# Reshaping an antibody against Prp

The target is the ribosomal processing cysteine protease Prp from Thermotogaceae: MIKIVFYTFKGGYSGFKINGHSNFDVKGKDIVCAAISALSQHTAKMLVKHCGARIVARQEGLLEVALNNIDNFSNVVLSEFKESIEDLQSQYPRNISLEVKEDANRHTVVCS

The starting antibody Fv, with heavy (H:) and light (L:) chains each numbered sequentially: VH: QVQLKQSGPGLVQPSQSLSITCTVSGFSLNFEKVHWVRQSPGKGLEWLGVIRSTGTTYYNTPFTSRLSINKDNSKSQVFFKMNSLQSNDTAIYYCAREPFTSHGTLDYWGQGTLVTVSA VL: DILLTQSPVILSVSPGERVSFSCRASQSVNEGLHWYQQRTNGSPRLLIKYADELEDGIPSRFSGSGSGTDFTLSINSVESEDIADYYCQQQRGNTVTFGAGTKLELK

Modelled complex:
């Protein structure tokens, strides 16, 4: 199962973490894993390039991205990413787990 | 505790518009989706549409020309509007939450609004 | 569009009996099939999600099974409070559909 956690701070998204394996098919043929990997890497690139996000971790079976600053654009990017994950989860509910967690102890600054 | 509370008129004249407000508590419209479903003796449960956390809407095909769903996240309100009502639109109208933890499900429902379209 | 066909239309059983409800999808929905209970004058209540996962607060006498196109809701010992209509539901893409329902009544 791929576990995806979206972090929130003061009503906005402050980052996300992806961990695990979908177990939909064997490694190398897993279309669920491939779809999540493509969406998450694209989202991470947008956040790093345009929102000053940092990569907390990047390795096989793990991606974690944190925002230093939350703005309207970063919320749009993360909201659309979350909606794309939700669409995949509706088709593959046993392979994808989605959570939203309050990031109360992070040093993320909200700028509006 | 999650709640969805509905308000709006119960009696509607033919060709008039229906408006229902769904006021939510215990969750945020910034993160979760709200669906509209109606129920009638002739058609059972019929899905009408959804407003997603982003504000994007999807409507069931027969209703695309006359249905509008909007929201105000800061007021925790979802607004349902359907135009050109006819007698076969008489039904109980529900708002329901699709939670981010269980996508594709409707885990909490409003109390329903009985809408009668006079013949 | 995915059609959900529920059978039978009405189930009449005695208290304590095991009962099963059938839902058939016109095309595969994988495990994305959910079950609802609706008592007279009540709103629908989520019972089972993703074919076999019991929602919090639902009695353990309820269970679900199936995948793809054929799904079953079961009550292993029917109680009087279980008198209700039961619906299956799926979402694929942006579209939600419901079955027509099965009425459970006691003899």
């Amino acid at each position: 199962m791929i576990k995806i956690v979206f972090y929130t701070f003061k009503g906005g998204y402050s980052g996300f973490k992806i961990n695990g394996h979908s177990n939909f098919d064997v490694k190398g043929k897993d279309i669920v894993c491939a779809a999540i990997s493509a969406l998450s890497q694209h989202t991470a690139k947008m956040l790093v390039k345009h929102c000053g996000a940092r990569i907390v971790a990047r390795q096989e079976g793990l991606l974690e991205v944190a925002l230093n600053n939350i703005d309207n654009f970063s919320n749009v990017v993360l909201s659309e990413f979350k909606e794309s994950i939700e669409d995949l989860q509706s088709q593959y509910p046993r392979n994808i787990s989605l959570e939203v967690k309050e990031d109360a102890n992070r040093h993320t600054v909200v700028c509006s | 505790q999650v709640q969805l509370k509905q308000s709006g008129p119960g009696l509607v004249q033919p060709s008039q518009s229906l408006s229902i407000t769904c006021t939510v508590s215990g969750f945020s419209l910034n993160f979760e989706k709200v669906h509209w479903v109606r129920q009638s003796p002739g058609k059972g449960l019929e899905w009408l549409g959804v407003i997603r956390s982003t504000g994007t809407t999807y409507y069931n095909t027969p209703f695309t020309s006359r249905l509008s769903i909007n929201k105000d996240n800061s007021k925790s309100q979802v607004f349902f509007k359907m135009n050109s009502l006819q007698s076969n639109d008489t039904a109980i109208y529900y708002c329901a939450r699709e939670p981010f933890t269980s996508h594709g499900t409707l885990d909490y429902w409003g109390q329903g609004t009985l809408v009668t379209v006079s013949a | 569009d995915i059609l959900l066909t529920q059978s039978p239309v009405i189930l009449s059983v005695s208290p304590g009996e095991r009962v099963s409800f059938s839902c058939r999808a016109s095309q595969s929905v994988n495990e994305g099939l959910h079950w609802y209970q609706q008592r007279t004058n009540g709103s629908p209540r989520l019972l089972i999600k993703y074919a076999d996962e019991l929602e919090d607060g639902i009695p353990s006498r309820f269970s679900g099974s199936g995948s793809g196109t054929d799904f079953t809701l079961s009550i292993n010992s029917v109680e009087s409070e279980d008198i209700a209509d039961y619906y299956c539901q799926q979402q694929r893409g942006n579209t939600v559909t419901f079955g027509a329902g099965t009425k459970l009544e006691l003899k």

All structures and binding outcomes here come from computer prediction, not experiment.

## CDR-H3 and its neighbours

Does swapping H:His103 to Tyr leave binding intact? Prediction: no, it impairs binding relative to the reference, the best design so far, which for now is the starting one. In CDR-H3, the histidine rests against target Glu86, Gln89 and Leu98 and hydrogen-bonds to Gln89. (Residues without a prefix are always the target's.) The variant has no reliable docking arrangement, so its contacts cannot explain the loss.

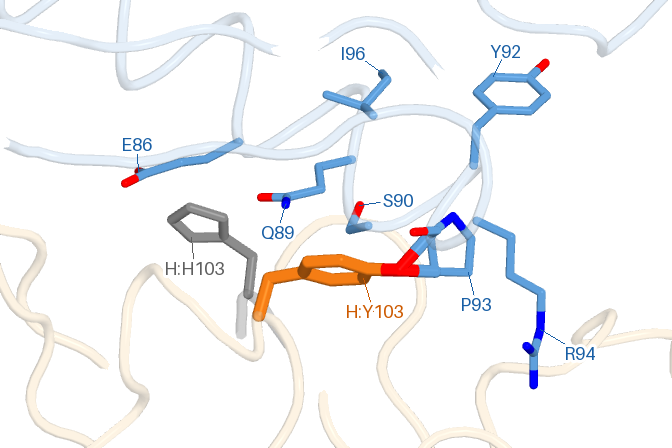
H:His103 to Tyr near Glu86, Gln89 and Ser90, with the old side chain gray, the new one orange and target residues blue. Throughout, dashed lines are the polar contacts of just the one model drawn; some don't hold up in repeat predictions, and the text doesn't count them.

Will Prp be bound less tightly after H:Thr54 to Tyr, H:Phe100 to Asn and L:Asn30 to Ser? Prediction: no, about equally tightly. H:Tyr54 keeps the contact with Ser79, and L:Ser30 settles against Pro93. However, H:Asn100 only grazes Lys82 and Val100, where the ring sat, and H:Arg52 loses its salt bridge to Asp87. Gains and losses may cancel, and the reference stays.

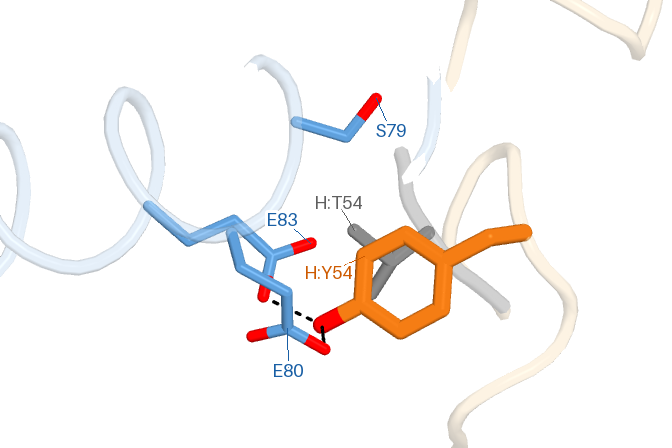
H:Thr54 to Tyr beside Ser79, Glu80 and Glu83.

Does the H:Thr101 to Ser variant bind less or more avidly than the reference? Prediction: more avidly. The threonine makes no lasting contact and the serine merely brushes Leu98, but neighbouring H:Phe100 now also reaches Phe6, Tyr13 and Leu98. Removing a methyl group probably lets the loop seat that ring against the target's strands. This variant becomes the reference.

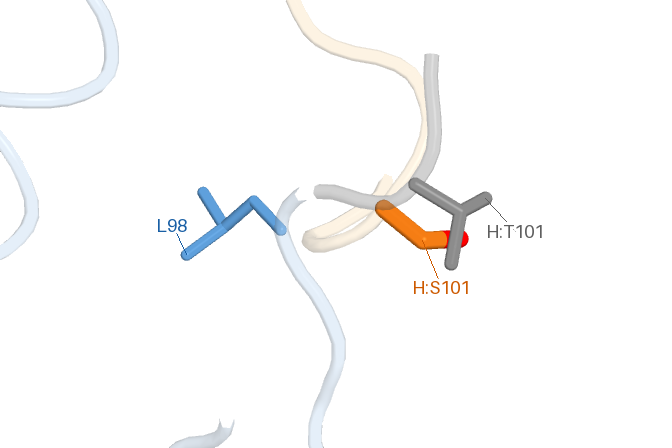
H:Thr101 to Ser beside Leu98.

## Aromatic and charged contacts across the loops

Suppose we swap H:Phe31 to Gly. Is that an upgrade? Prediction: no, a downgrade. This CDR-H1 ring covers Thr8, Gly11, Gly12 and Tyr13, while its backbone hydrogen-bonds to Lys82. Glycine keeps none of that. The antibody shifts, gaining light-chain contacts with Gln91 and Tyr92 but pulling H:Phe100 off Phe6 and Tyr13. The ring seems to help position the whole binder.

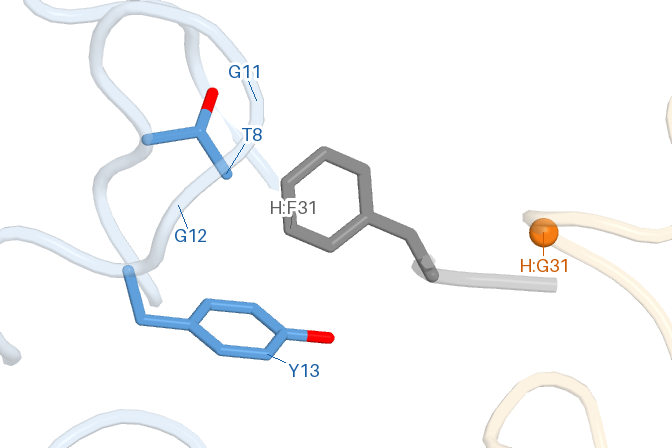
H:Phe31 to Gly beside Thr8, Gly11, Gly12 and Tyr13.

Do H:Asn30 to Arg, H:Arg52 to Val and H:Thr54 to Val together favour binding or disfavour it? Prediction: they strongly disfavour it. In the reference, H:Asn30 hydrogen-bonds to the Gly11 backbone, H:Arg52 pairs with Glu83 and Asp87, and H:Thr54 touches Ser79. No dependable complex emerges for the variant. Losing a positive charge beside an acidic helix is a plausible cause, though no swap is tested alone.

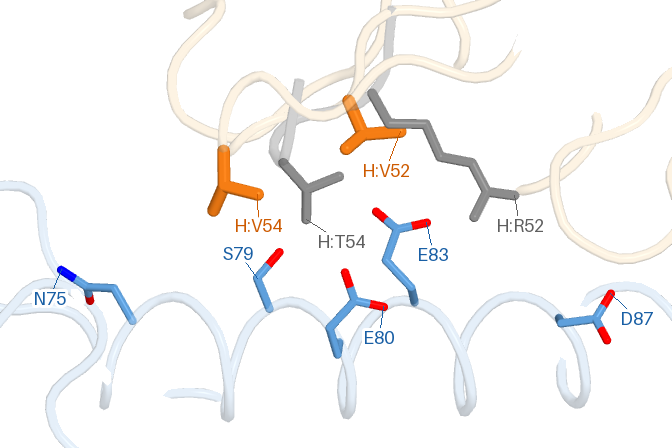
H:Arg52 to Val and H:Thr54 to Val near Ser79, Glu83 and Asp87.

Could H:Phe100 to Glu, H:His103 to Leu and L:Tyr50 to Asp boost avidity? Prediction: no, they likely reduce it sharply. The swaps put a charge in place of the ring lying on Phe6, Tyr13 and Leu98, remove a hydrogen bond to Gln89, and replace a tyrosine that skims Arg94. Placement of the variant is uncertain. A carboxylate may suit that largely hydrophobic patch poorly, but the blame could be shared.

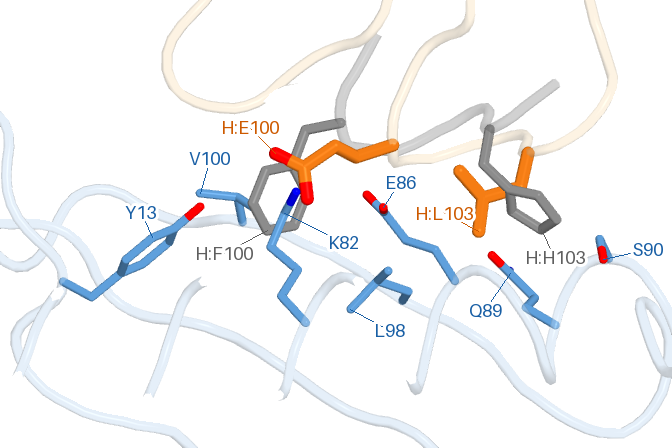
H:Phe100 to Glu and H:His103 to Leu near Tyr13, Lys82, Gln89 and Leu98.

Is binding left intact by H:Phe31 to Ile, H:Lys33 to Glu and L:Asp52 to Glu? Prediction: no, it is impaired. The original residues supply the ring over Tyr13 and salt bridges to Glu86 and Arg94, respectively. The model cannot dock this variant convincingly. H:Glu33 might be repelled by Glu86, although its effect cannot be separated from the others.

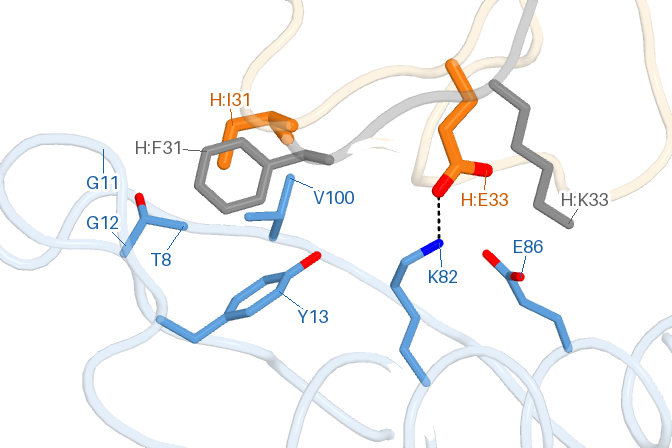
H:Phe31 to Ile and H:Lys33 to Glu near Tyr13, Lys82 and Glu86.

## CDR-H3 between helix and strands

Will Prp be held less tightly after H:Glu98 to Asp, H:His103 to Tyr and L:Thr95 to Ser? Prediction: no, far more tightly. H:Glu98 sits close to the like-charged Glu86, whereas the shorter aspartate stays clear. H:Tyr103 gives up the Gln89 hydrogen bond and leans on Ser90, and L:95 makes no stable contact either way. H:Lys33 now nestles against Glu86, though also near Lys82, and H:Arg52 gains a hydrogen bond to the Glu83 backbone.

Relief of repulsion is an appealing explanation, but it remains an inference. The same tyrosine fared worse alone in the starting design, so context seems to matter. All three swaps enter the new reference.

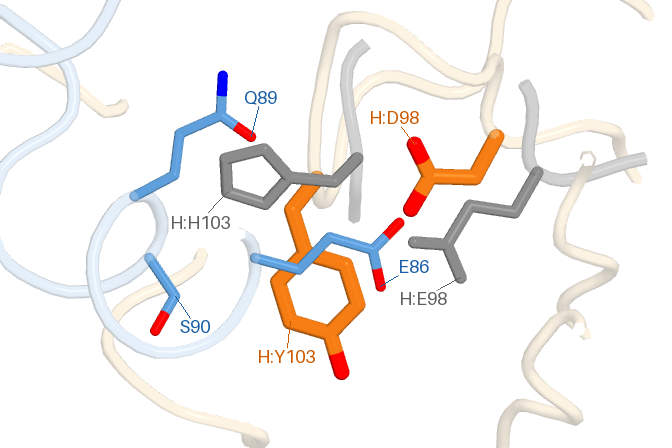
H:His103 to Tyr and H:Glu98 to Asp near Glu86, Gln89 and Ser90.

Is the H:Ser101 to Tyr variant a less or more avid binder than the reference? Prediction: much less avid. By now the serine hydrogen-bonds to Gln89 through its backbone and also bonds to the Leu98 backbone. Tyrosine makes only glancing contact with both, and H:Phe100 loses Tyr13. The site probably lacks room for a ring.

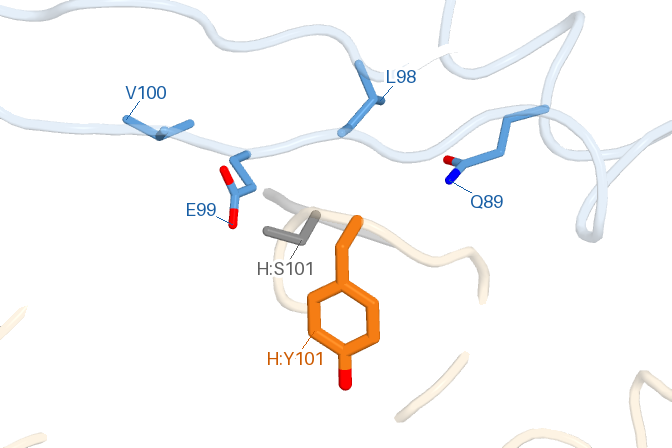
H:Ser101 to Tyr near Gln89, Leu98, Glu99 and Val100.

Would swapping H:Phe100 to Gln be an upgrade? Prediction: no, a large downgrade. Phenylalanine spans Phe6, Tyr13, Lys82, Leu98, Glu99 and Val100, with a backbone hydrogen bond to Lys82. Glutamine retains only Val100, and H:Lys33 fits less closely against Glu86. A flexible amide appears to be a poor substitute for that broad nonpolar face in this reference.

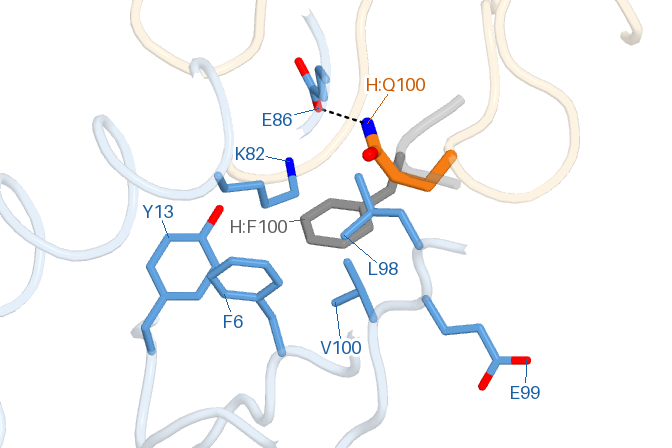
H:Phe100 to Gln near Phe6, Tyr13, Leu98 and Val100.

Do H:Phe100 to Val, H:Ser102 to Gly and L:Asn30 to His favour binding or disfavour it? Prediction: neither, it seems. Valine misses Phe6 and Tyr13 but keeps Lys82 and Leu98 through Val100. H:Gly102 sheds faint helix contacts, and L:His30 reaches Arg94. H:Lys33 loses its Glu86 salt bridge, while H:Phe31 and H:Ser53 gain hydrogen bonds to Lys82. These changes may offset one another, and the reference stays.

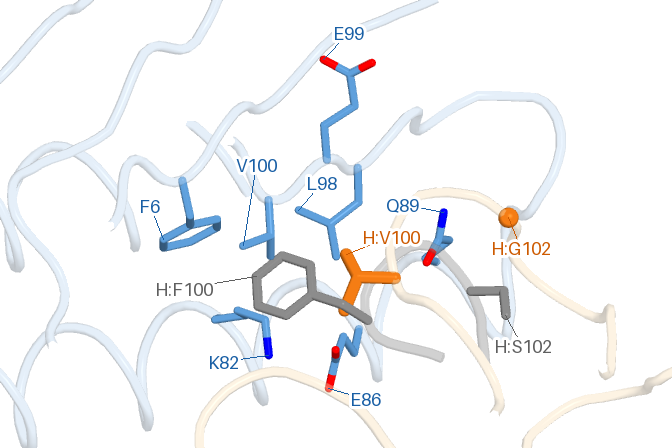
H:Phe100 to Val and H:Ser102 to Gly near Lys82, Glu86, Leu98 and Val100.

## The acidic helix and its flanks

Could H:Phe31 to Ile, H:Lys33 to Asn and H:Thr56 to Ser boost avidity? Prediction: no, it likely falls steeply. Isoleucine trades the Thr8 and Tyr13 patch for Val100 and a backbone hydrogen bond to Lys82. Asparagine cannot form the Glu86 salt bridge, and serine fails to keep threonine's hydrogen bond to Glu83. Any of these losses could contribute.

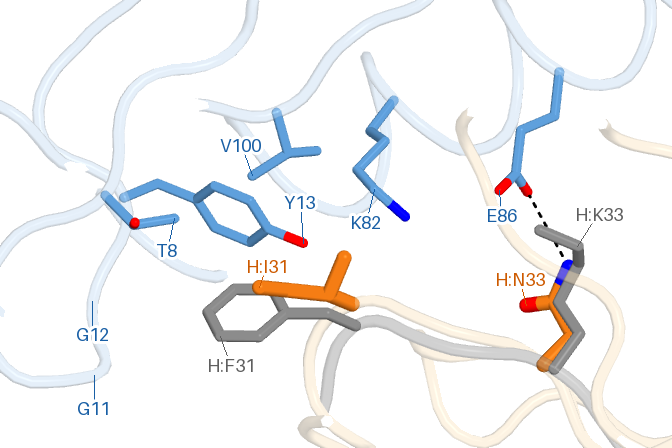
H:Phe31 to Ile and H:Lys33 to Asn near Thr8, Tyr13, Lys82 and Glu86.

Does binding survive H:Ser101 to Gly, H:Tyr103 to Lys and L:Gly93 to Leu intact? Prediction: no, it is badly impaired. H:Lys103 leaves Ser90 for Gln89 and Pro93, hydrogen-bonding to the proline's backbone, and L:Leu93 meets Gln91. But H:Gly101 loses both of serine's hydrogen bonds, and L:Tyr50 comes off Pro93. The new contacts apparently cannot make up for the old.

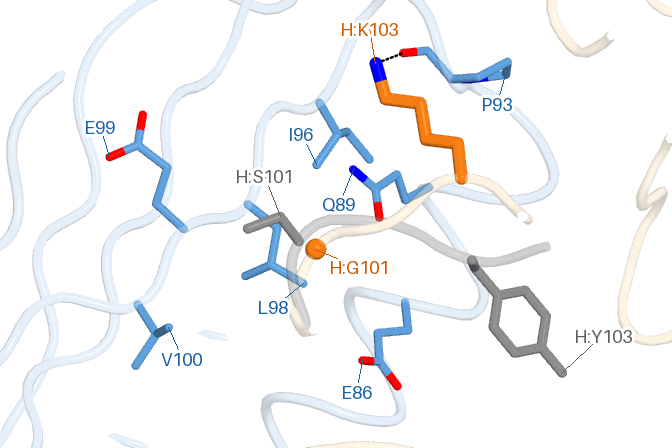
H:Tyr103 to Lys and H:Ser101 to Gly near Gln89, Pro93 and Leu98.

Will Prp be bound less tightly after H:Thr56 to Ile? Prediction: yes, far less tightly. This CDR-H2 threonine hydrogen-bonds to Glu83, whereas isoleucine only brushes Glu80 and Glu83. H:Arg52 also loses its bond to the Glu83 backbone, and packing at Glu86 and Pro93 loosens. A well-placed hydroxyl seems to suit this acidic surface better than a hydrocarbon.

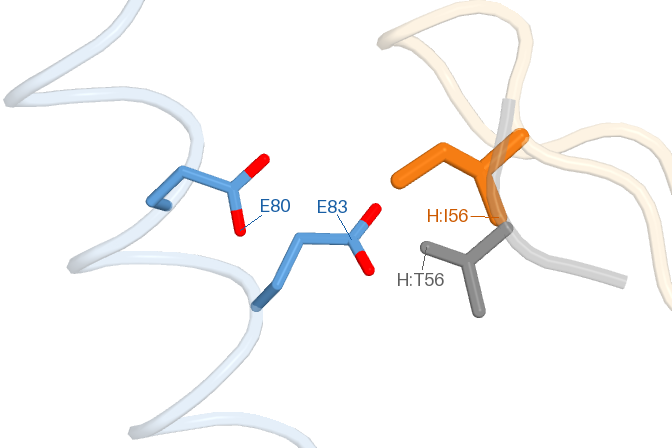
H:Thr56 to Ile beside Glu80 and Glu83.

Does the H:Lys33 to Arg variant bind less or more avidly than the reference? Prediction: much less avidly. Arginine keeps the Glu86 salt bridge and remains near the like-charged Lys82. Lysine's close packing on Glu86 disappears, as does the contact between L:Tyr50 and Pro93. Shape may matter alongside charge, though these small changes hardly explain so large a drop.

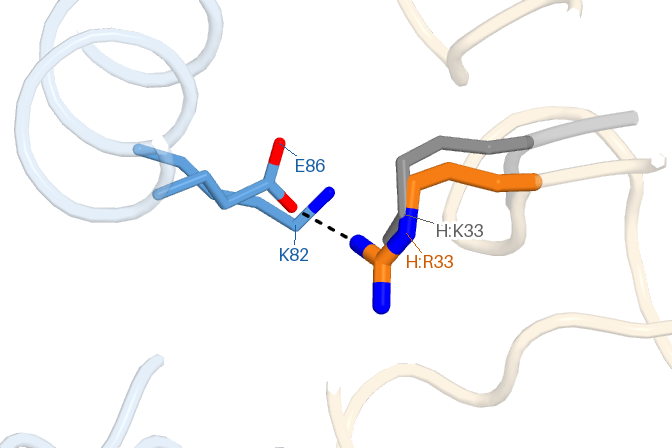
H:Lys33 to Arg beside Lys82 and Glu86.

Suppose we swap H:Phe100 to Tyr. Is that an upgrade? Prediction: no, a major downgrade. Tyrosine hydrogen-bonds to the Val100 backbone and touches Glu99 and Val100, but abandons Phe6, Tyr13, Lys82 and Leu98. The extra hydroxyl probably keeps the ring from settling into phenylalanine's place.

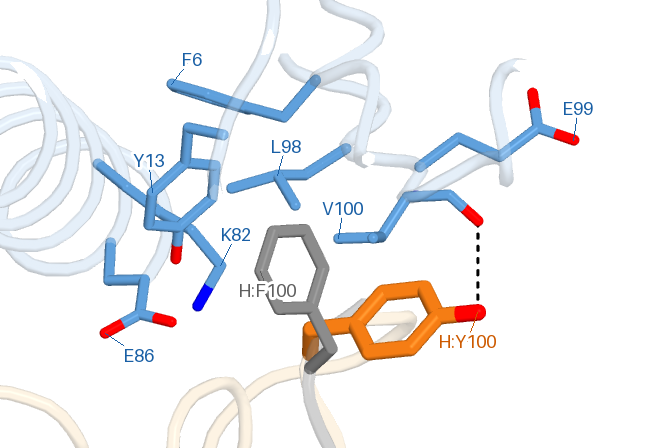
H:Phe100 to Tyr near Phe6, Tyr13, Leu98 and Val100.

Do H:Thr54 to Arg, L:Gly32 to Thr and L:Gly93 to Pro favour binding or disfavour it? Prediction: they disfavour it heavily. H:Arg54 lies along Val76 and Ser79, forfeiting threonine's hydrogen bond to Glu83, and H:Thr56 loses its own as well. L:Thr32 adds contacts with Ser90 and Pro93, while L:Pro93 just skims Ser90. A weaker hold on Glu83 is a possible cause, but no swap is isolated.

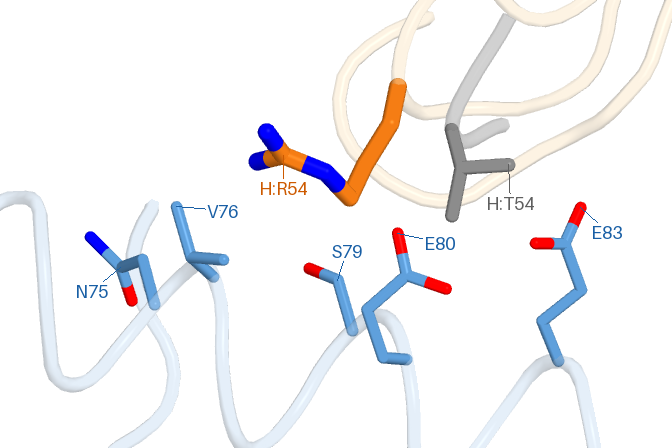
H:Thr54 to Arg near Val76, Ser79 and Glu83.

## The whole interface

The best design carries H:Glu98 to Asp, H:Thr101 to Ser, H:His103 to Tyr and L:Thr95 to Ser. Its interface is modelled with confidence, and its predicted binding is far better than the start's.

Its sequence: VH: QVQLKQSGPGLVQPSQSLSITCTVSGFSLNFEKVHWVRQSPGKGLEWLGVIRSTGTTYYNTPFTSRLSINKDNSKSQVFFKMNSLQSNDTAIYYCARDPFSSYGTLDYWGQGTLVTVSA VL: DILLTQSPVILSVSPGERVSFSCRASQSVNEGLHWYQQRTNGSPRLLIKYADELEDGIPSRFSGSGSGTDFTLSINSVESEDIADYYCQQQRGNSVTFGAGTKLELK

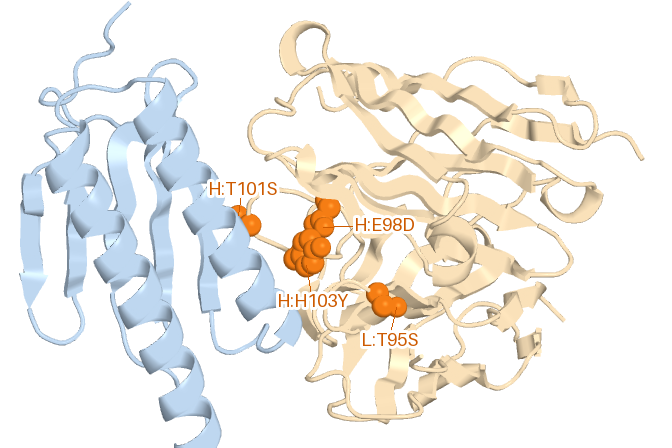
The final complex, with Prp pale blue, the antibody pale orange and side chains that differ from the start as orange spheres.

## What Prp wants from a binder

On the target's strands, the predictions favour two phenylalanines: H:Phe31 over Thr8 and Tyr13, and H:Phe100 across Phe6, Tyr13, Leu98 and Val100. At H:100, Gln and Tyr are costly, while Val and Asn hold level only in variants with other swaps. Next door, H:101 does best as a small serine that can hydrogen-bond to the Leu98 backbone.

Along the acidic helix, they favour positive charges and hydroxyls: H:Lys33 at Glu86, H:Arg52 at Glu83, Glu86 and Asp87, and H:Thr54 and H:Thr56 at Glu83. The shorter H:Asp98 and H:Tyr103 on Ser90 are supported as part of a combination. At the edge, the best design keeps L:Tyr50 on Pro93 and the acidic L:Glu31 and L:Asp52 paired with Arg94.

The predictions argue against stripping the ring from H:31, adding bulk at H:101, making H:56 hydrophobic and, probably, bringing negative charge close to Glu86. Even conservative swaps, such as H:Lys33 to Arg and H:Phe100 to Tyr, are expected to weaken binding greatly.